Target, NGG1p interacting factor NIF3: MFKIIFFCPLEDTEKVKNALFEIGAGKIGNYQECCFVTKGVGQFRPIVGATPSIGKVDKLEYVDEYKVEMVCKVELIETAIKALKKSHPYEEPAYEVYKIDIYGL

Starting design, a 94-residue minibinder: GESARERLRRLAGRLEEVEGRPDAVSPAGKEEFRALGEQALAAARELGKQSPKLRRRYEDARASYRAFRKVKDHKKSAEASMRFLIEDLREVLQ

The predicted pose of the binder on its target:
Amino acid sequence: MFKIIFFCPLEDTEKVKNALFEIGAGKIGNYQECCFVTKGVGQFRPIVGATPSIGKVDKLEYVDEYKVEMVCKVELIETAIKALKKSHPYEEPAYEVYKIDIYGL
Amino acid sequence: GESARERLRRLAGRLEEVEGRPDAVSPAGKEEFRALGEQALAAARELGKQSPKLRRRYEDARASYRAFRKVKDHKKSAEASMRFLIEDLREVLQ
Repeated sequence: MFKIIFFCPLEDTEKVKNALFEIGAGKIGNYQECCFVTKGVGQFRPIVGATPSIGKVDKLEYVDEYKVEMVCKVELIETAIKALKKSHPYEEPAYEVYKIDIYGL
Repeated sequence: GESARERLRRLAGRLEEVEGRPDAVSPAGKEEFRALGEQALAAARELGKQSPKLRRRYEDARASYRAFRKVKDHKKSAEASMRFLIEDLREVLQ
């Protein structure tokens, strides 16, 4: 089992979540569309060579975003990451994948 | 002969034909898609040598093919992975 964590602008988060649910991520037992969402502020400073969607080289930027966490079966993870990348507004979305063990299922 | 671009265009069309069948995700449909997909990736790899942009598009298609090879029991996920590969191969052609 994997945990997927990604960061997304507020207005785009429902679209990206639903793309992942559609391919089968976020299922736990008899529940589907399972995730946890945390609102926060992301920050970054683009450097030379960056082609930022937001901001300018060498300027510290702050953006409101959601952090979304959900689980995904091993056989689905690569399709889920593709779905994430295809639905996400950024060309290079921030995401992480962790191998986890879910006790009780 | 046939250029890498012409070959990829032809193979992408054949992949679309397989993906469009009602039973595309049957074992036979998946195997036909797999075989065509490997040939399409070889052509896409040749195009990827022409520029960094095409190389990135080839790598995206390769990742989608890998995803397709790993999906087993989920019909919607198998259908999505086929569609993702076709889309990425079409991006190599643009």

The site was a largely helical surface of the target, with acidic Glu22 and Glu78 and basic Lys82 and Lys86 around uncharged Ile23, Leu76, Thr79 and Ala83. The binder met it with helices 3 and 4 and their connecting loop. All structures and binding effects described here were predicted, and none is an experimental finding. Each step edited the best binder so far, called the template, and was compared with it.

Step 1 made p.Ala63Glu in helix 3, where the alanine only grazed target Lys82. When introduced into this binder, the edit improved predicted binding. Glu63 formed a salt bridge with that lysine, and binder Ala67 gained packing against target Thr79. The longer, acidic side chain probably reached a charge that alanine could not use. The edit entered the template.

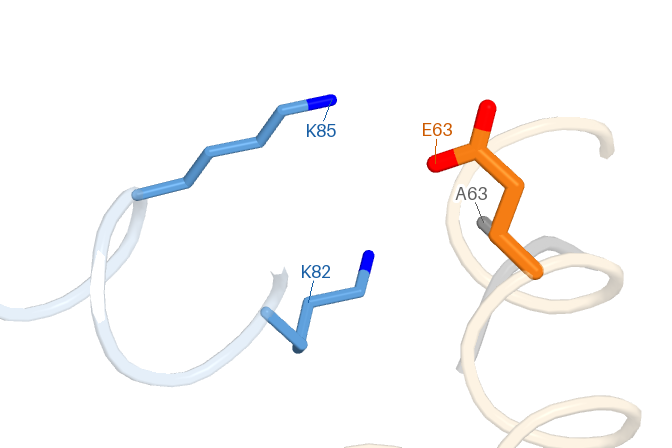
Edit p.Ala63Glu with target Lys82 and Lys85, showing the old side chain in gray, the new in orange and target residues in blue. In every panel, a dashed line is a polar contact in that particular model; a bond that most other predictions lack is treated as absent in the text.

Step 2 combined p.Arg66Met and p.Ala67Asn in helix 3. Arg66 had formed a salt bridge with target Glu78, while Ala67 rested against target Glu78 and Thr79. With both swapped in, the design ended up a much weaker predicted binder and was set aside. No reliable pose emerged. Loss of the charge pair, crowding at position 67 or both could have been responsible.

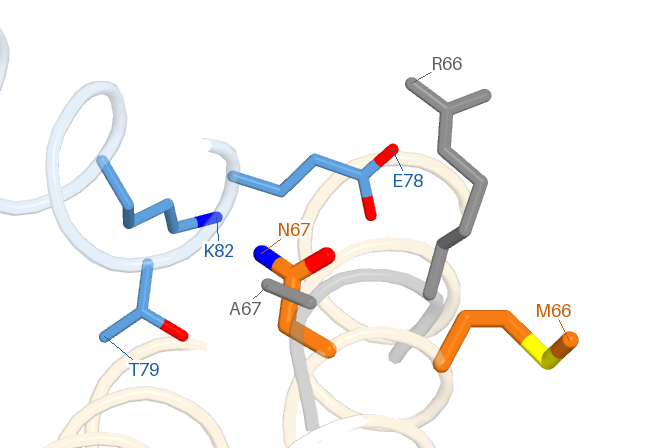
Edits p.Arg66Met and p.Ala67Asn with target Glu78, Thr79 and Lys82.

Step 3 paired p.Lys70Ser with p.Val71Thr in helix 3. Lys70 had packed and formed a salt bridge with target Glu78, and Val71 had brushed target Glu75, Leu76 and Thr79. The computed outcome was a more stable complex. Both new residues touched the target only lightly, but binder Glu63 gained a salt bridge to target Lys85, and binder Ser77 gained packing and a hydrogen bond with target Thr79. A better overall seating may have outweighed the lost bridge. Neither edit could be credited alone, and both were carried forward.

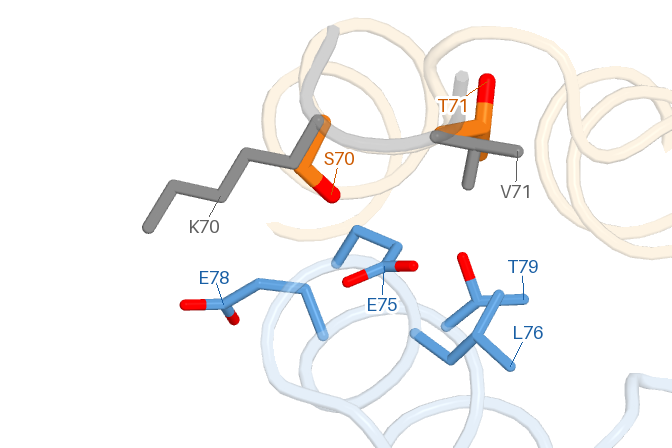
Edits p.Lys70Ser and p.Val71Thr with target Glu75, Leu76, Glu78 and Thr79.

Step 4 made p.Glu87His in helix 4, replacing a salt-bridge partner of target Lys86. In this binder, the edit severely impaired predicted binding and was dropped. The variant could not be placed with confidence. Histidine, mostly neutral, presumably could not stand in for a carboxylate beside the lysine.

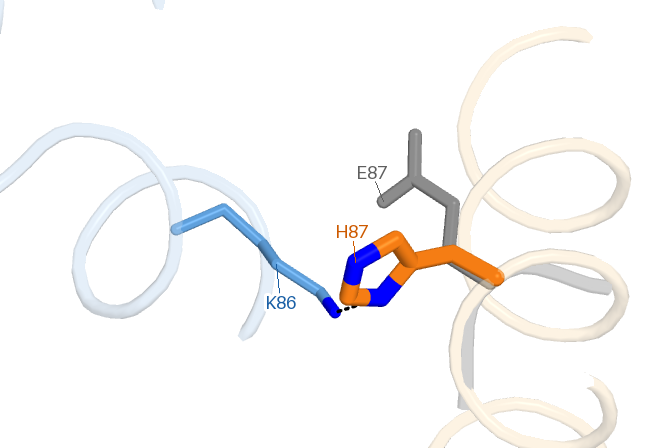
Edit p.Glu87His with target Lys86.

Step 5 made p.Asp60Tyr in helix 3, at a residue linked to target Lys82 by a backbone hydrogen bond. The swap left a weaker predicted binder, and the template stood. Tyr60 kept that bond, but target Thr79 lost its packing with binder Ala67 and its hydrogen bond with binder Ser77. The ring may have shifted the fit, and removing an acid near a lysine may have added to the cost.

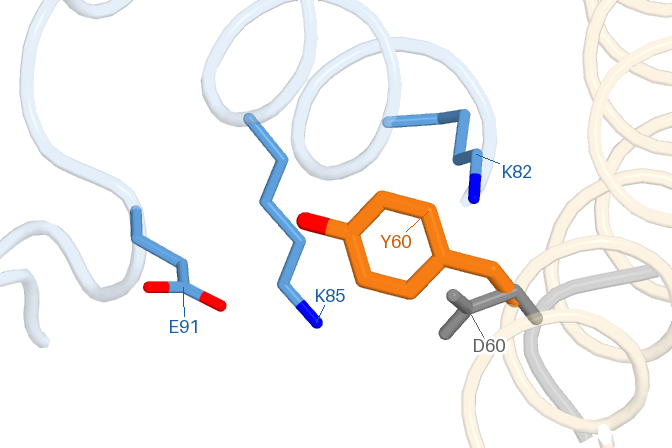
Edit p.Asp60Tyr with target Lys82, Lys85 and Glu91.

Step 6 combined p.Lys76His and p.Ala80Lys in helix 4. In this template, Lys76 lay in faint contact with target Glu22, as did Ala80 with target Ile23 and Thr79. The modelled outcome was a greatly destabilized complex, and neither edit was kept. His76 still skimmed target Glu22, while Lys80 formed a salt bridge with it and packed against it and target Ile23. Binder Ser77 lost its packing on target Thr79, suggesting that the new contacts came at the expense of the neighbouring fit.

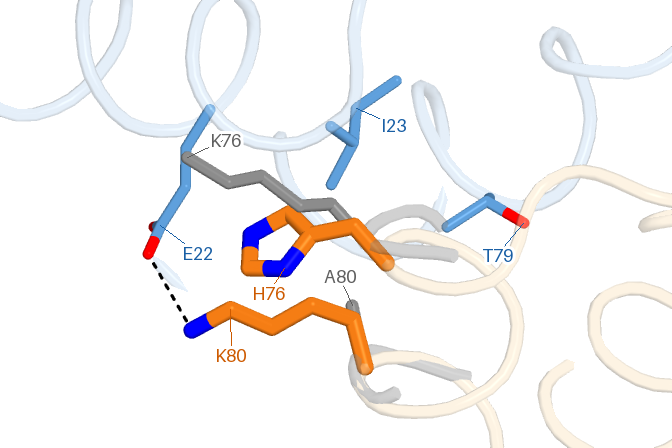
Edits p.Lys76His and p.Ala80Lys with target Glu22, Ile23 and Thr79.

Step 7 made p.Ala67Asn alone, at the alanine lying against target Glu78 and Thr79. Introduced into the template, it sharply impaired predicted binding and was discarded. No dependable pose was obtained. Asparagine was probably too large or too polar for a space that suited a methyl group, even with binder Arg66 intact.

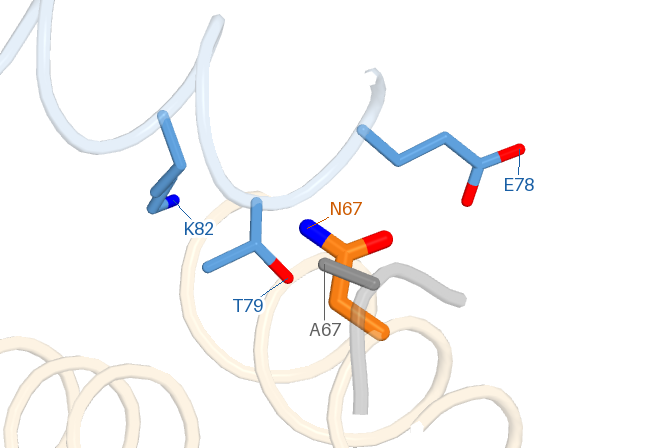
Edit p.Ala67Asn with target Glu78, Thr79 and Lys82.

Step 8 made p.Ser77Ala in helix 4, where serine packed against target Thr79 and hydrogen-bonded to it. With alanine swapped in, the design became a stronger predicted binder and the new template. Ala77 retained the packing, and binder loop residue Lys72 came to rest on target Glu75. The hydrogen bond was apparently dispensable, perhaps because alanine favors a helix and avoids the cost of taking a hydroxyl out of water.

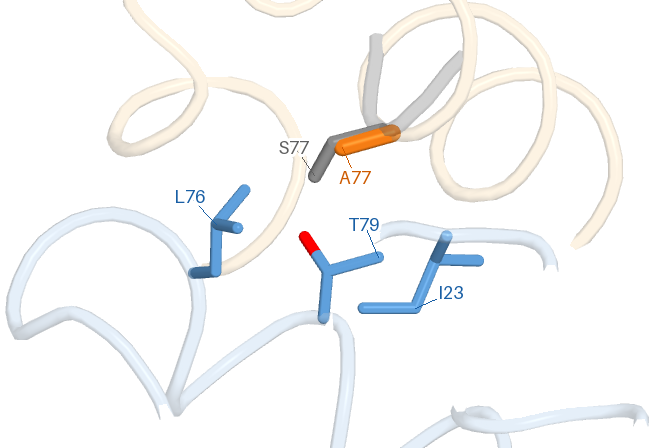
Edit p.Ser77Ala with target Ile23, Leu76 and Thr79.

Step 9 made p.Ala67Tyr at the helix 3 contact with target Glu78 and Thr79. The predicted outcome was a far less stable complex, so alanine stayed. The variant had no trustworthy pose. As with asparagine, added bulk seemed hard to accommodate where the helices approached closely.

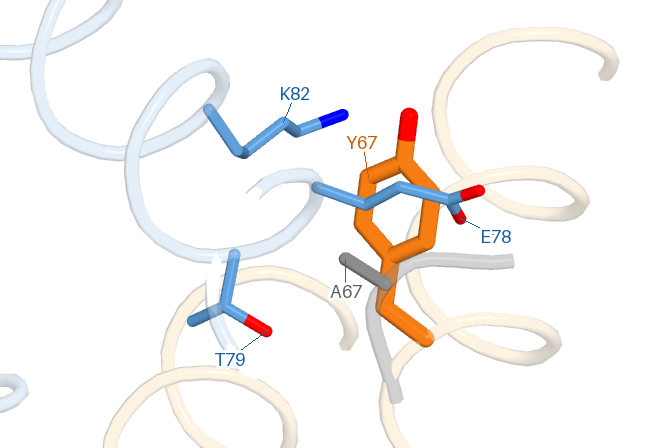
Edit p.Ala67Tyr with target Glu78, Thr79 and Lys82.

Step 10 made p.Asp88Asn in helix 4, where aspartate formed salt bridges with target Lys82 and Lys86. Once introduced, the edit greatly impaired modelled binding and was not retained. The binder's placement became uncertain. Because asparagine is nearly the same size but neutral, the result pointed to a need for the negative charge.

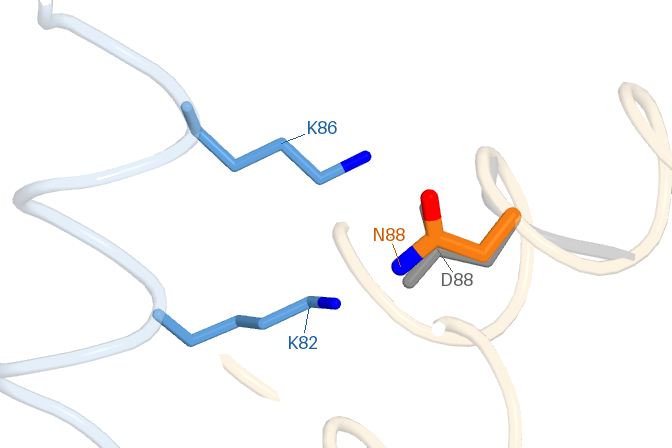
Edit p.Asp88Asn, laid onto the template's pose, with target Lys82 and Lys86.

Step 11 made p.Ser64Gln in helix 3, replacing a hydrogen-bond partner of target Lys82. The exchange gave a much weaker predicted binder and was rejected. Gln64 scarcely met the lysine, binder Asp60 lost its backbone bond to it, and binder Glu63 lost its bridges to target Lys82 and Lys85. Binder His74 gained packing on target Lys73. The longer side chain probably disturbed the surrounding polar network.

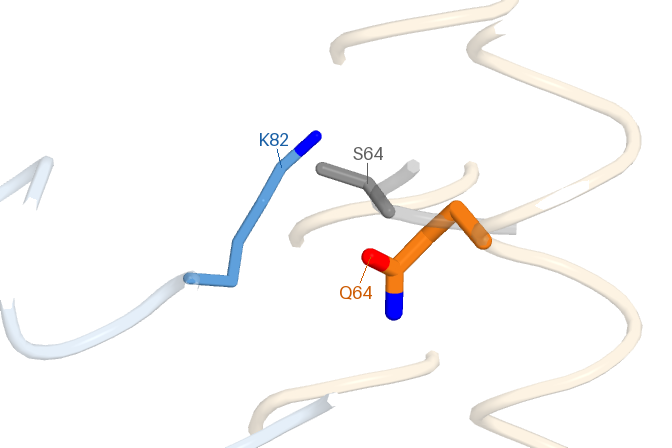
Edit p.Ser64Gln with target Lys82.

Step 12 made p.Ala80Lys alone, at the helix 4 alanine that lightly touched target Ile23 and Thr79. The computed outcome was strong destabilization of the complex, and the template was kept. Unlike in step 6, no convincing pose was found. Both results were consistent with a long, charged side chain fitting poorly beside this uncharged patch.

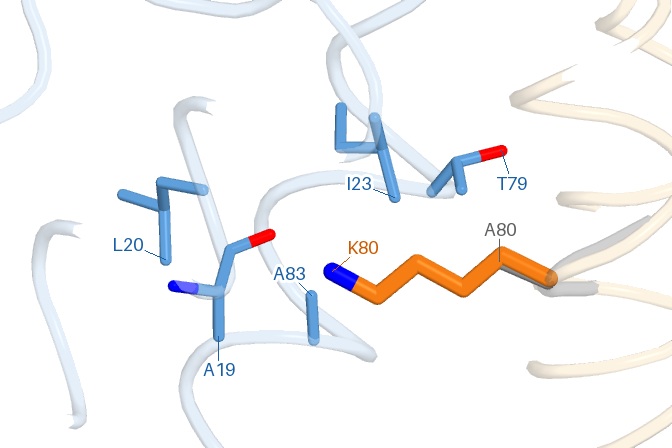
Edit p.Ala80Lys, laid onto the template's pose, with target Ala19, Leu20, Ile23, Thr79 and Ala83.

Step 13 made p.Gln39Arg in helix 2, where glutamine had no persistent contact with the target. In this binder, the edit had essentially no effect on predicted binding and was not adopted. Arginine found no lasting partner either, probably because the position lay away from the interface.

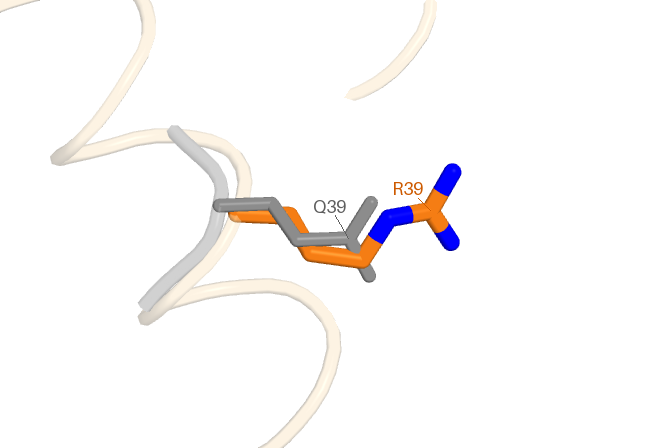
Edit p.Gln39Arg, with no target residue near enough to be drawn.

Step 14 made p.Ala67Lys, again at the alanine packed against target Glu78 and Thr79. With lysine swapped in, the design ended up a far weaker predicted binder and was set aside. Its pose was unresolved. Any attraction to the glutamate apparently failed to offset the bulk, making size the likeliest explanation shared by asparagine, tyrosine and lysine.

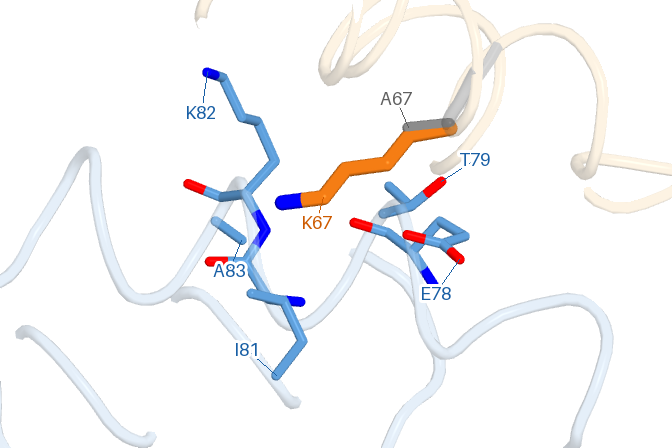
Edit p.Ala67Lys, laid onto the template's pose, with target Glu78, Thr79, Ile81, Lys82 and Ala83.

Step 15 made p.Phe84Met in helix 4, where the ring lay across target Lys82, Ala83 and Lys86. The modelled outcome was a much less stable complex, so phenylalanine remained. Met84 still packed against both lysines but no longer against the alanine. A flexible chain presumably filled this surface less well than a broad, rigid ring.

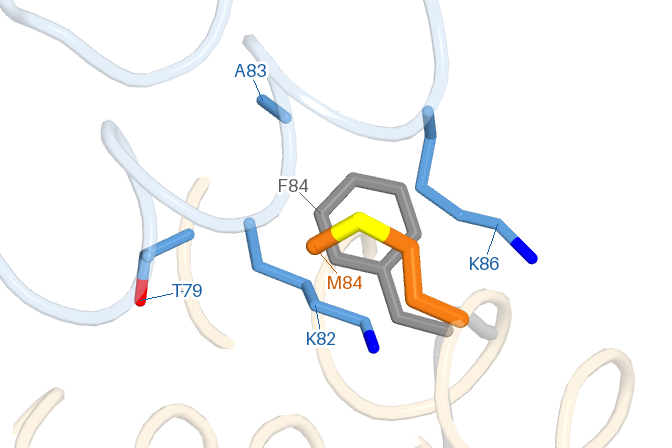
Edit p.Phe84Met with target Thr79, Lys82, Ala83 and Lys86.

Step 16 combined p.Arg66Tyr and p.Ala67Tyr in helix 3. Arg66 had packed and formed a salt bridge with target Glu78, and Ala67 had contacted target Glu78 and Thr79. Introduced together, the edits severely impaired predicted binding and were dropped. No credible pose resulted. Tyr67 had been very damaging alone, so the effect of Tyr66 remained unknown.

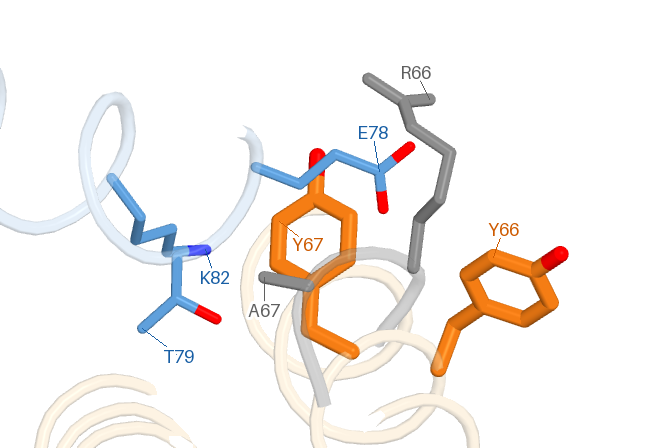
Edits p.Arg66Tyr and p.Ala67Tyr with target Glu78, Thr79 and Lys82.

Step 17 paired p.His74Tyr in the loop with p.Asp88Asn in helix 4. His74 had packed against target Glu75 and Leu76, hydrogen-bonding to the former, while Asp88 bridged target Lys82 and Lys86. The double swap left a much weaker predicted binder, and the template stood. The variant could not be positioned reliably. Neutralizing Asp88 could have sufficed, as in step 10, leaving the role of Tyr74 open.

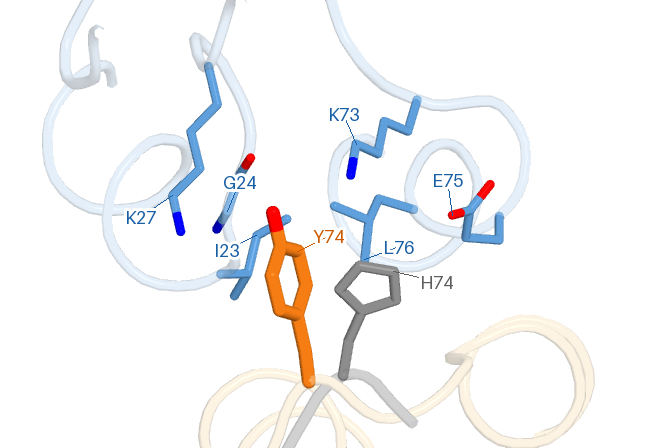
Edit p.His74Tyr, laid onto the template's pose, with target Ile23, Gly24, Lys27, Lys73, Glu75 and Leu76.

The best design was the template from step 8, carrying p.Ala63Glu, p.Lys70Ser, p.Val71Thr and p.Ser77Ala. It was predicted to bind far better than the starting design, with a confidently modelled interface.

Final design: GESARERLRRLAGRLEEVEGRPDAVSPAGKEEFRALGEQALAAARELGKQSPKLRRRYEDARESYRAFRSTKDHKKAAEASMRFLIEDLREVLQ

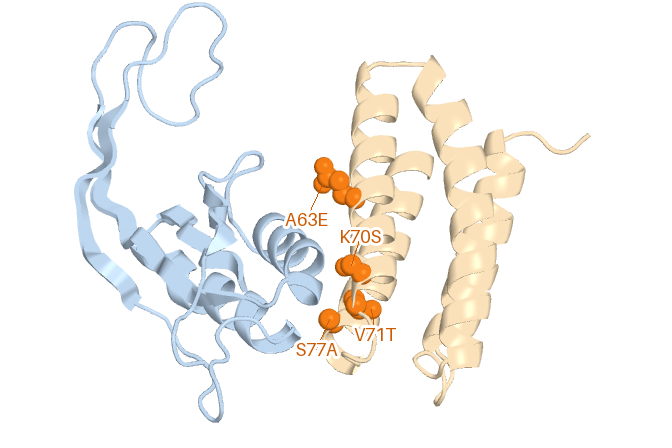
The whole final complex, with the target in pale blue, the binder in pale orange and side chains differing from the start as orange spheres.

Overall, the predictions favored a binder that met the target's lysines with acids: Glu63 for target Lys82 and Lys85, Glu87 for target Lys86, and Asp88 for target Lys82 and Lys86. Binder Asp60 and a small Ser64 completed this network, beside an aromatic Phe84 covering target Ala83. Near target Thr79, they favored alanine at binder positions 67, 77 and 80, with Ser70 and Thr71 supported as a pair. Binder Arg66, His74 and Lys76 engaged target Glu78, Glu75 and Glu22, respectively, although none was edited alone. The predictions disfavored neutralizing the interface acids, replacing the ring at position 84 with methionine, and enlarging positions 64, 67 or 80, even when a larger residue offered a new salt bridge.